The target is a helix-turn-helix transcriptional regulator from the Bacteroidota/Chlorobiota group.

Target sequence: MFDKLNGIAKILKIVSHPVRLEILEILEAEEPLTVSEIRERINSEIEQSMLSHHLIKMKDNGILTSYKQGKNSYYSLTDKTMMNIFDCIGICEVF

Starting nanobody, numbered sequentially rather than by an antibody scheme: EVQLVESGGGLVQPGGSLRLSCAASGFTADDYEIGWFRQAPGQEREFVAAIDRGSLYEDYSDSAEGRFTISRDNAKNTVYLQMNSLKPEDTGVYFCARFPGSGNPDKRVVWGQGTQVTVSS

Here is the predicted structure of the unmutated complex.
Amino acid sequence: MFDKLNGIAKILKIVSHPVRLEILEILEAEEPLTVSEIRERINSEIEQSMLSHHLIKMKDNGILTSYKQGKNSYYSLTDKTMMNIFDCIGICEVF
Amino acid sequence: EVQLVESGGGLVQPGGSLRLSCAASGFTADDYEIGWFRQAPGQEREFVAAIDRGSLYEDYSDSAEGRFTISRDNAKNTVYLQMNSLKPEDTGVYFCARFPGSGNPDKRVVWGQGTQVTVSS
């Protein structure tokens, strides 16, 4: 129980950026994706090194996994079931 | 006209400090996410730091965290990058950028012209 609550708090802290939340939604819908493929799916223009920074932070904290094939890094969700935390996003009027 | 103008670059010794300014005109800086990027000769442009609209989040690259601080002064419509404990690898041209706002028809990133930072003995 104690380790689970600490893990949840860390995940929430890391994903509390709108771009990081968008990355989670994109990968939930389709994975694995390269940095360029994720950039194409993000709603607004984002500089590639900034997108790469978000992806690396999420990977280093265990939220995403990645592997290299050729010159590309491919990103996936470590565990799709963590997306259940965000199920309320579409119905919560706070947003 | 939407513009970003960087200033405050210069030559500094290792261990020194600089404060970069990104003066915004033609828009309210607090309504947008604004970031700092840098580019060394022969290198790709890399992310340094960003501050979200309303200053809700500040984010730093691994190389900047603990040494650099991004901030915003709404009275001056300006974003700052305080750079401490500078190292030779921090040398490069520093650019600020405005990211597109939600609901804004202009979906482009707006770039400043850059300011040179040189860290050497």

Every structure described here, and every gain, loss or tie, is computed rather than measured.

Following E33D, in the binder's CDR1, the target is predicted to be bound less well than by the starting design. The glutamate hydrogen-bonds to H17 in a target loop, whereas the aspartate variant has no reliable placement on the target. Aspartate keeps the charge but is one methylene shorter, so it may lack the reach for that bond. The starting sequence remains the working design.

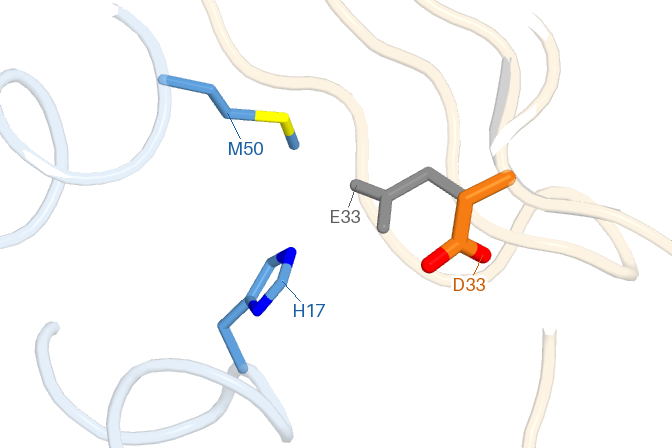
E33D laid onto the earlier design's pose, with the old side chain in gray, the new one in orange, and target H17 and M50 in blue. These views use one predicted model apiece and draw its polar contacts as dashes; the text goes by what most predictions agree on, which may be fewer bonds.

The complex formed with the binder bearing K107Y, in CDR3, is expected to be looser than with the working design. The lysine only grazes target E45, and with tyrosine the binding geometry becomes uncertain. Losing a positive charge near an acidic loop could matter, although so slight a contact explains little. The lysine stays.

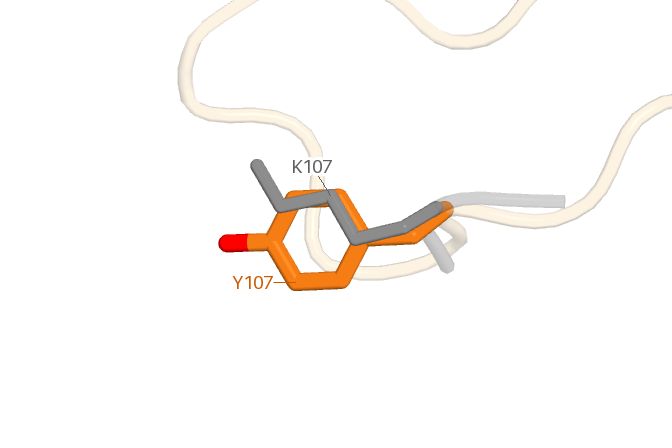
K107Y laid onto the earlier design's pose, with no target residue near enough to draw.

Following Y57L, in CDR2, the nanobody is predicted to bind about as strongly as before. The tyrosine rests against target S16 and hydrogen-bonds to its backbone. Leucine cannot make that bond, which suggests the bond is worth little, but the variant is placed too uncertainly to say what leucine does instead. The substitution is not carried forward.

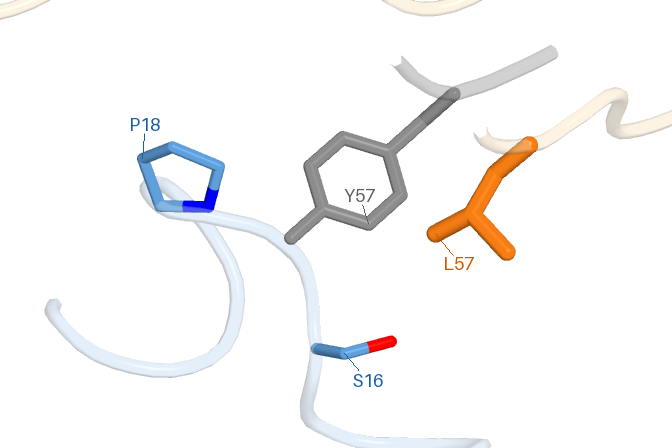
Y57L beside target S16 and P18.

With E33S, the target is expected to be bound less well than by the working design. Serine removes the carboxylate that bonds to target H17, and the model settles on no dependable arrangement. A hydroxyl can form hydrogen bonds, but on so short a side chain it probably cannot span the same gap, much as with aspartate. Glutamate is retained.

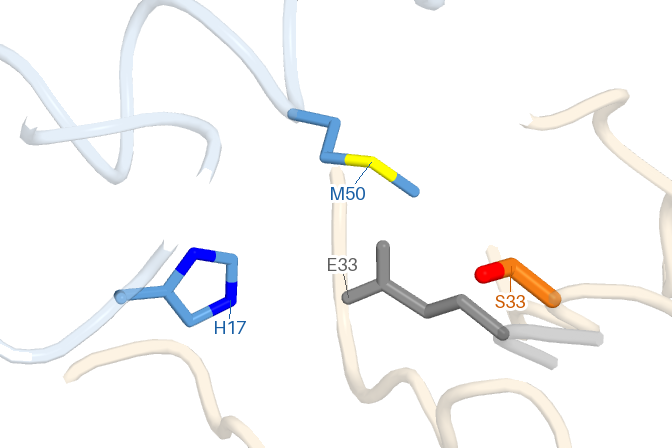
E33S with target H17 and M50.

The complex carrying K107T is modelled as looser than that of the working design. Lysine's glancing contact with target E45 has nothing to be compared with, since the threonine variant cannot be positioned with confidence. A small polar residue and a large aromatic one have now both done worse here, which hints that lysine's charge or flexible length is useful. This substitution is dropped too.

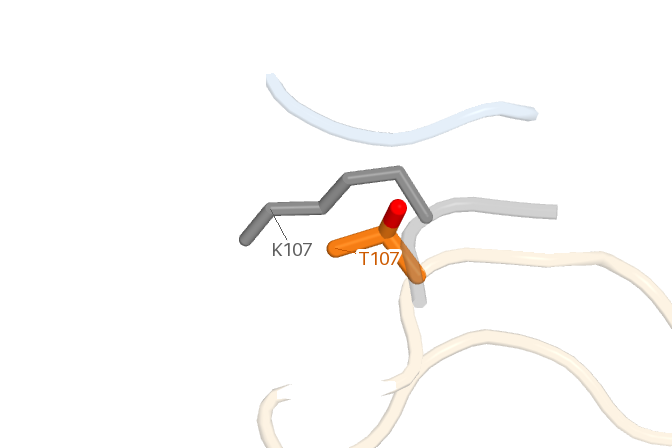
K107T superimposed on the earlier design's pose, with no target residue within drawing range.

Following V109I, in CDR3, the nanobody is predicted to bind far more strongly. Valine makes a backbone hydrogen bond to target E45 and lies against that residue alone. Isoleucine keeps both interactions and extends the packing along the target loop to I46 and E47, while the binder's framework residue R45 gains a salt bridge to target E47.

One extra carbon apparently improves the fit against this loop, and keeping the beta branch may help preserve the backbone geometry. Even glutamates offer nonpolar surface along their methylenes, so a hydrophobic side chain can suit an acidic stretch. The V109I variant becomes the working design.

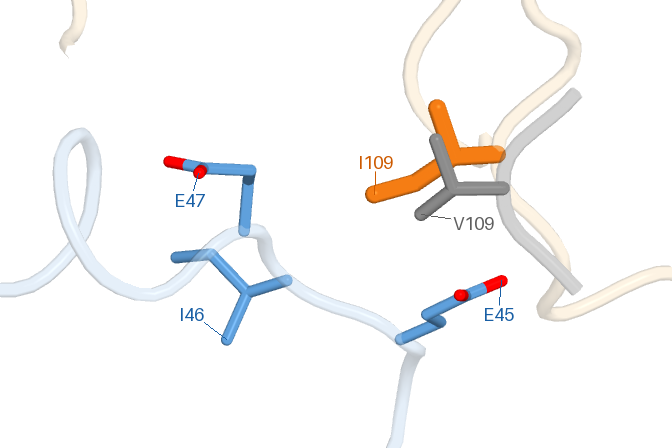
V109I alongside target E45, I46 and E47.

With G101Y added in CDR3, the target is computed to be bound about as well as by the working design. Glycine has no persistent contact with the target, and tyrosine merely brushes target S44. Binder R45 also comes to lie against target E47, without a clear net benefit. The ring seems to find little to hold in this background, and the glycine is kept.

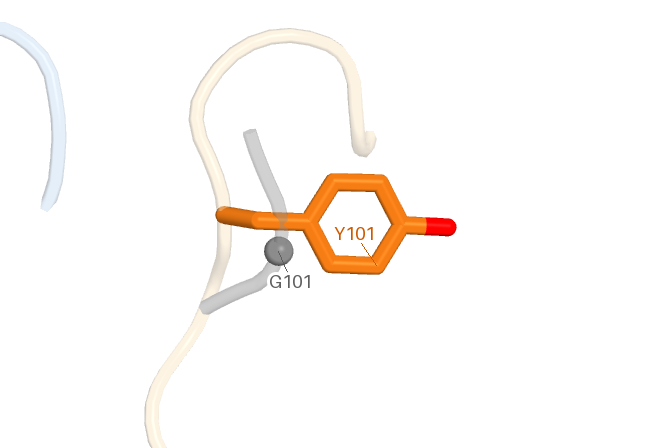
G101Y, with no target residue close enough to be shown.

The complex formed with R108L, also in CDR3, is predicted to be looser. Arginine and leucine both make only marginal contact with target E45, but elsewhere binder E33 loses its packing against target H17. The cost may come from that indirect change, or from removing a positive charge near the target's acidic loop. The working design keeps its arginine.

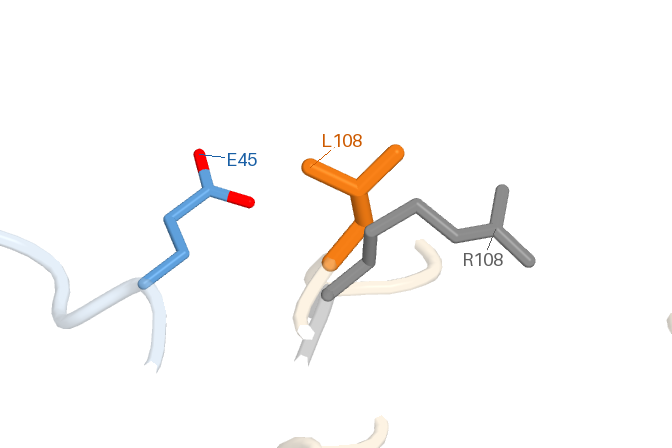
R108L next to target E45.

Following E33K, the nanobody is expected to bind far more weakly. In the working design, E33 both hydrogen-bonds to target H17 and lies against it, while the lysine variant yields no trustworthy model of the complex. Lysine reverses the charge and replaces a hydrogen-bond acceptor with a longer donor, which plausibly makes it a poor partner for this histidine. It is not adopted.

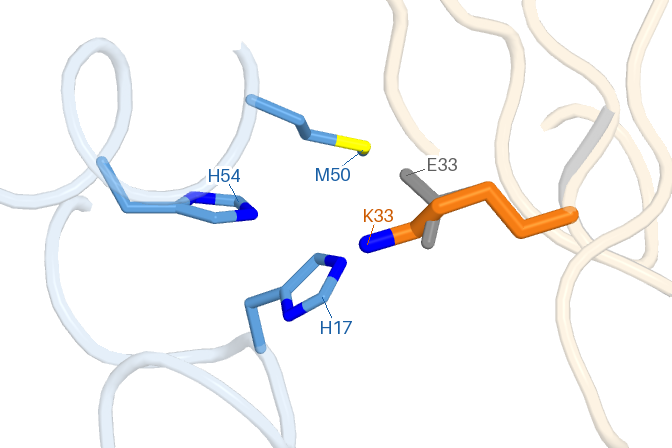
E33K laid onto the earlier design's pose, with target H17, M50 and H54.

After Y57F, the target is predicted to be bound about as well as by the working design. By this step, binder Y57 sits against target H17 and hydrogen-bonds to it. Phenylalanine lacks the hydroxyl and keeps no steady contact at all. As with leucine earlier, the tie suggests that the tyrosine's interactions contribute little, and it shows that a hydrogen bond seen in a model need not be an important one. The working design is unchanged.

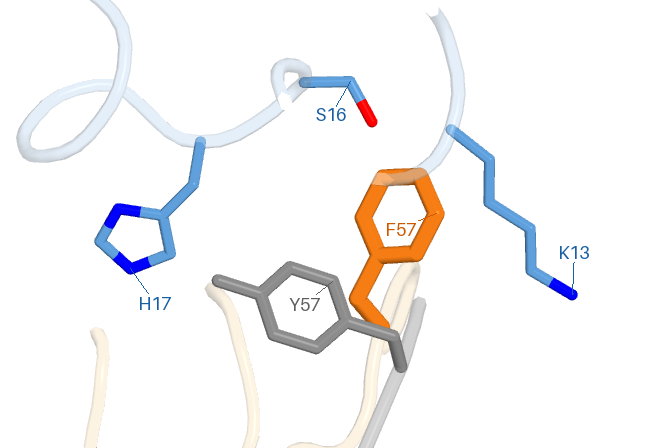
Y57F near target K13, S16 and H17.

The complex bearing E33Y is computed to be far looser than that of the working design. Tyrosine puts a bulky neutral ring where the carboxylate meets target H17, and no convincing binding mode emerges. With shorter, positive and aromatic replacements all doing worse, the simplest reading is that this site needs glutamate's combination of length and acidic tip. E33 stays.

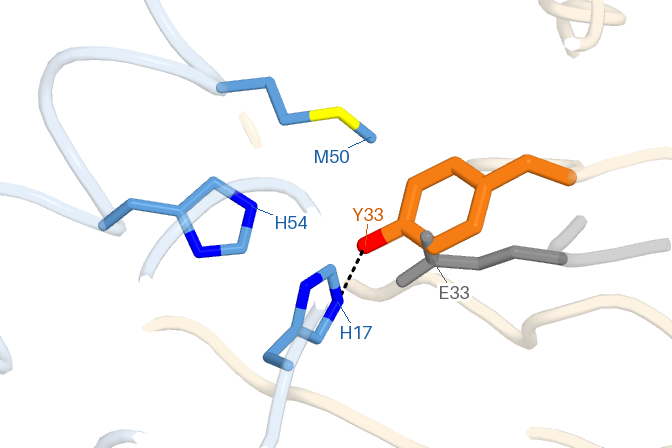
E33Y among target H17, M50 and H54.

Following I109N, the predicted binding is far weaker. Isoleucine lies along target E45, I46 and E47, whereas the asparagine variant has no well-defined position. The hydrogen bond to target E45 uses the binder's backbone, so asparagine could in principle still make it. The likelier loss is the nonpolar packing, which an amide of similar size replaces poorly because it must shed bound water. The substitution is discarded.

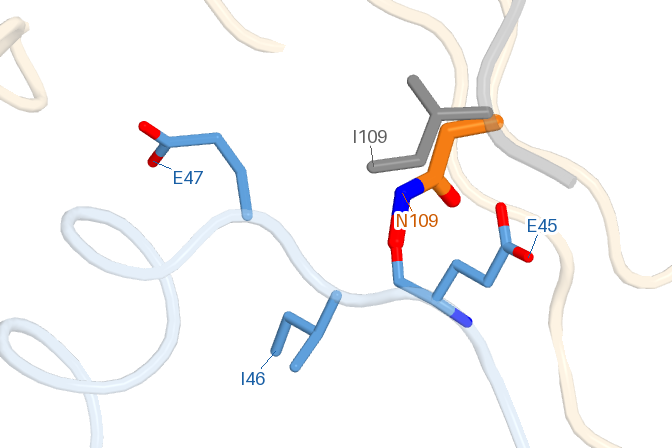
I109N with target E45, I46 and E47.

With I109H, the target is expected to be bound far less well than by the working design. The model again gives no secure placement, so the fate of the contacts with target E45, I46 and E47 cannot be read directly. A flat, polar imidazole is presumably a poor match for a surface that accommodates a branched hydrocarbon, and added bulk alone does not appear to help. Isoleucine remains.

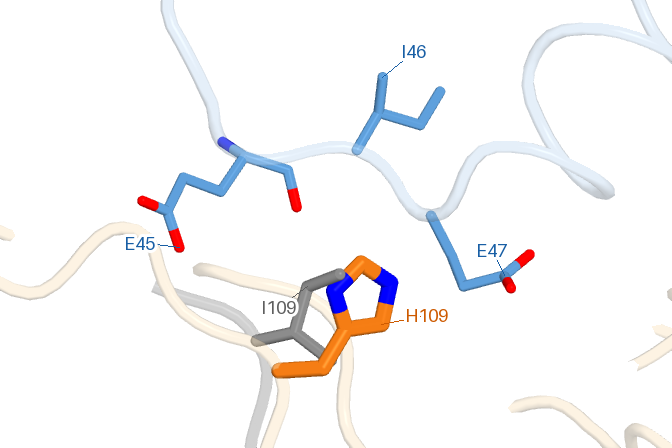
I109H beside target E45, I46 and E47.

The complex formed with F99L, in CDR3, is predicted to be tighter than with the working design. Both phenylalanine and leucine pack against M50 on a target helix, and in the leucine variant binder R45 gains packing against target E47. The smaller aliphatic side chain may fit the methionine more comfortably and let its neighbours settle, although the unchanged contact partner leaves the reason open. F99L is kept, making the working design V109I+F99L.

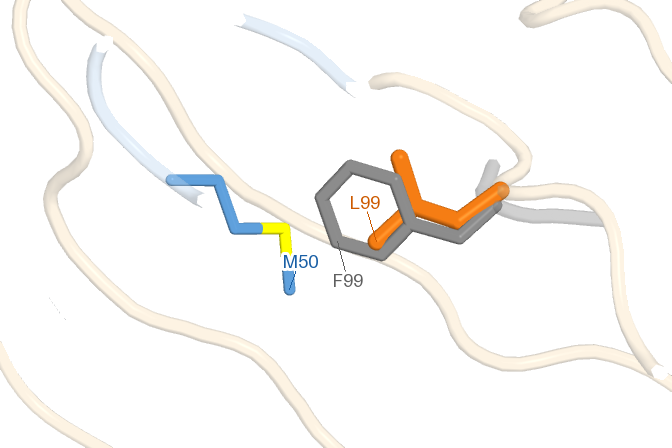
F99L next to target M50.

Following G101Y on this new background, the nanobody is predicted to bind more strongly. Where glycine has no lasting contact, tyrosine now rests on target P18, and binder S102 and K107 both gain packing against target N43. An aromatic face is a good partner for a proline ring.

The same substitution was neutral before F99L, the only difference between the two backgrounds. Leucine at 99 may therefore let CDR3 sit in a way that brings the ring to the proline, so a tie in one setting need not hold in another. The working design becomes V109I+F99L+G101Y.

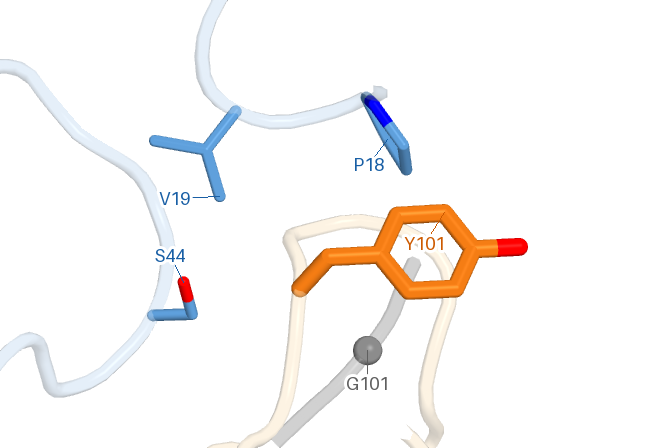
G101Y with target P18, V19 and S44.

After P100A, in CDR3, the target is modelled as being bound about as well as by the working design. Proline sits against target S44, while alanine only skims target V19, S44 and E45. Elsewhere, binder S102 gains a hydrogen bond to target E22, and binder E65 loses its salt bridge to target K57. These changes may roughly cancel, and the proline is retained.

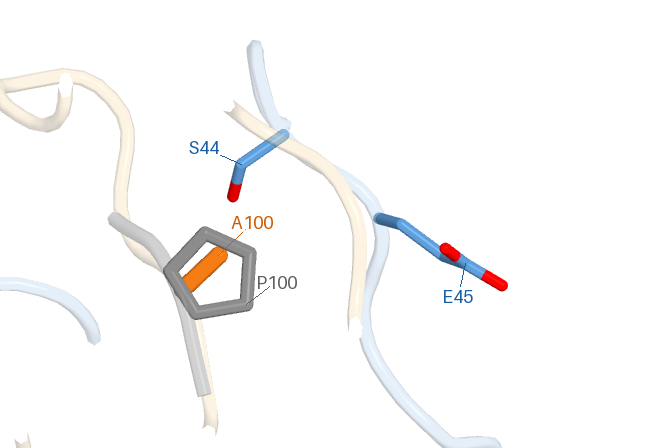
P100A near target S44 and E45.

The complex bearing Y101M is expected to be looser than that of the working design. Tyrosine's packing on target P18 disappears, methionine finds no stable partner, and binder S102 loses its contact with target N43. Hydrophobicity alone seems insufficient here, perhaps because a flexible chain cannot offer the proline a broad, rigid face. Tyrosine stays.

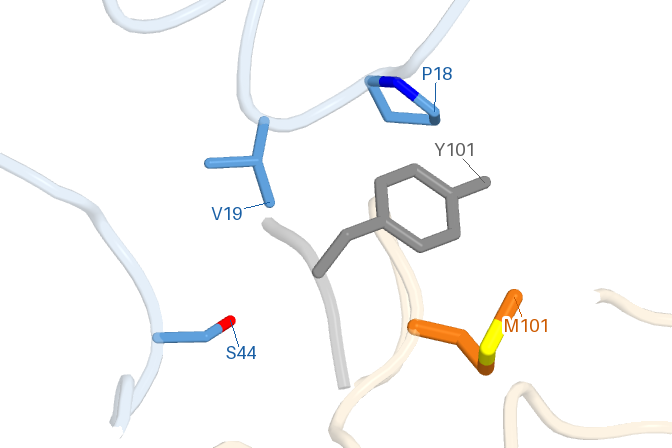
Y101M with target P18, V19 and S44.

Following I109K, the nanobody is predicted to bind far more weakly. In place of isoleucine's backbone hydrogen bond and close fit along target E45, I46 and E47, there is no arrangement reliable enough to interpret. A lysine might look attractive beside two glutamates, but like asparagine and histidine it appears to lack the compact nonpolar shape this position needs. It is not taken up.

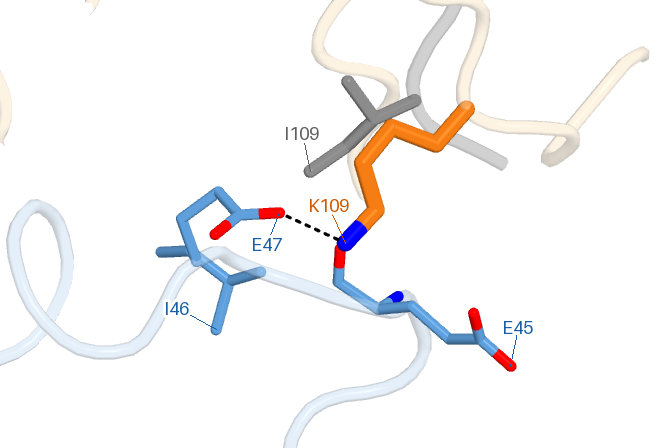
I109K alongside target E45, I46 and E47.

The best design overall is V109I+F99L+G101Y. It is predicted to bind far better than the starting nanobody, and its interface is modelled with moderate confidence.

Final sequence: EVQLVESGGGLVQPGGSLRLSCAASGFTADDYEIGWFRQAPGQEREFVAAIDRGSLYEDYSDSAEGRFTISRDNAKNTVYLQMNSLKPEDTGVYFCARLPYSGNPDKRIVWGQGTQVTVSS

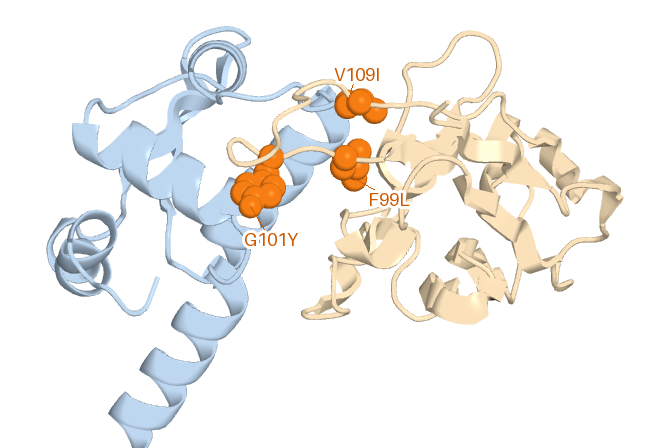
The whole final complex, with the target in pale blue, the binder in pale orange, and the side chains of V109I+F99L+G101Y as orange spheres.

The predictions favor a binder that holds both the target's H17 and its loop from N43 to E47. The clearest preferences are glutamate at binder position 33, to hydrogen-bond to the histidine, and isoleucine at 109, to lie along the loop while its backbone bonds to target E45. Leucine is preferred to phenylalanine at 99, against target M50, and with that leucine present, tyrosine at 101 adds a ring against target P18. Binder K107 and R108 are best left basic, as far as the tested replacements show. In the final model, K107 packs against target N43 and S44 and pairs its backbone with that of target E45.

Around these positions, binder F37, F47 and W111 together cover target E47, S49, M50 and H53, while binder R45, D59 and E65 form salt bridges to target E47, R20 and K57, respectively. None of these is varied, so their importance rests on the modelled contacts alone. Binder position 57 tolerates leucine or phenylalanine, and 100 tolerates alanine, without a predicted gain. The changes to avoid are polar or charged side chains at 109, shorter, positive or aromatic ones at 33, loss of the positive charge at 107 or 108, and exchanging the ring at 101 for a flexible methionine.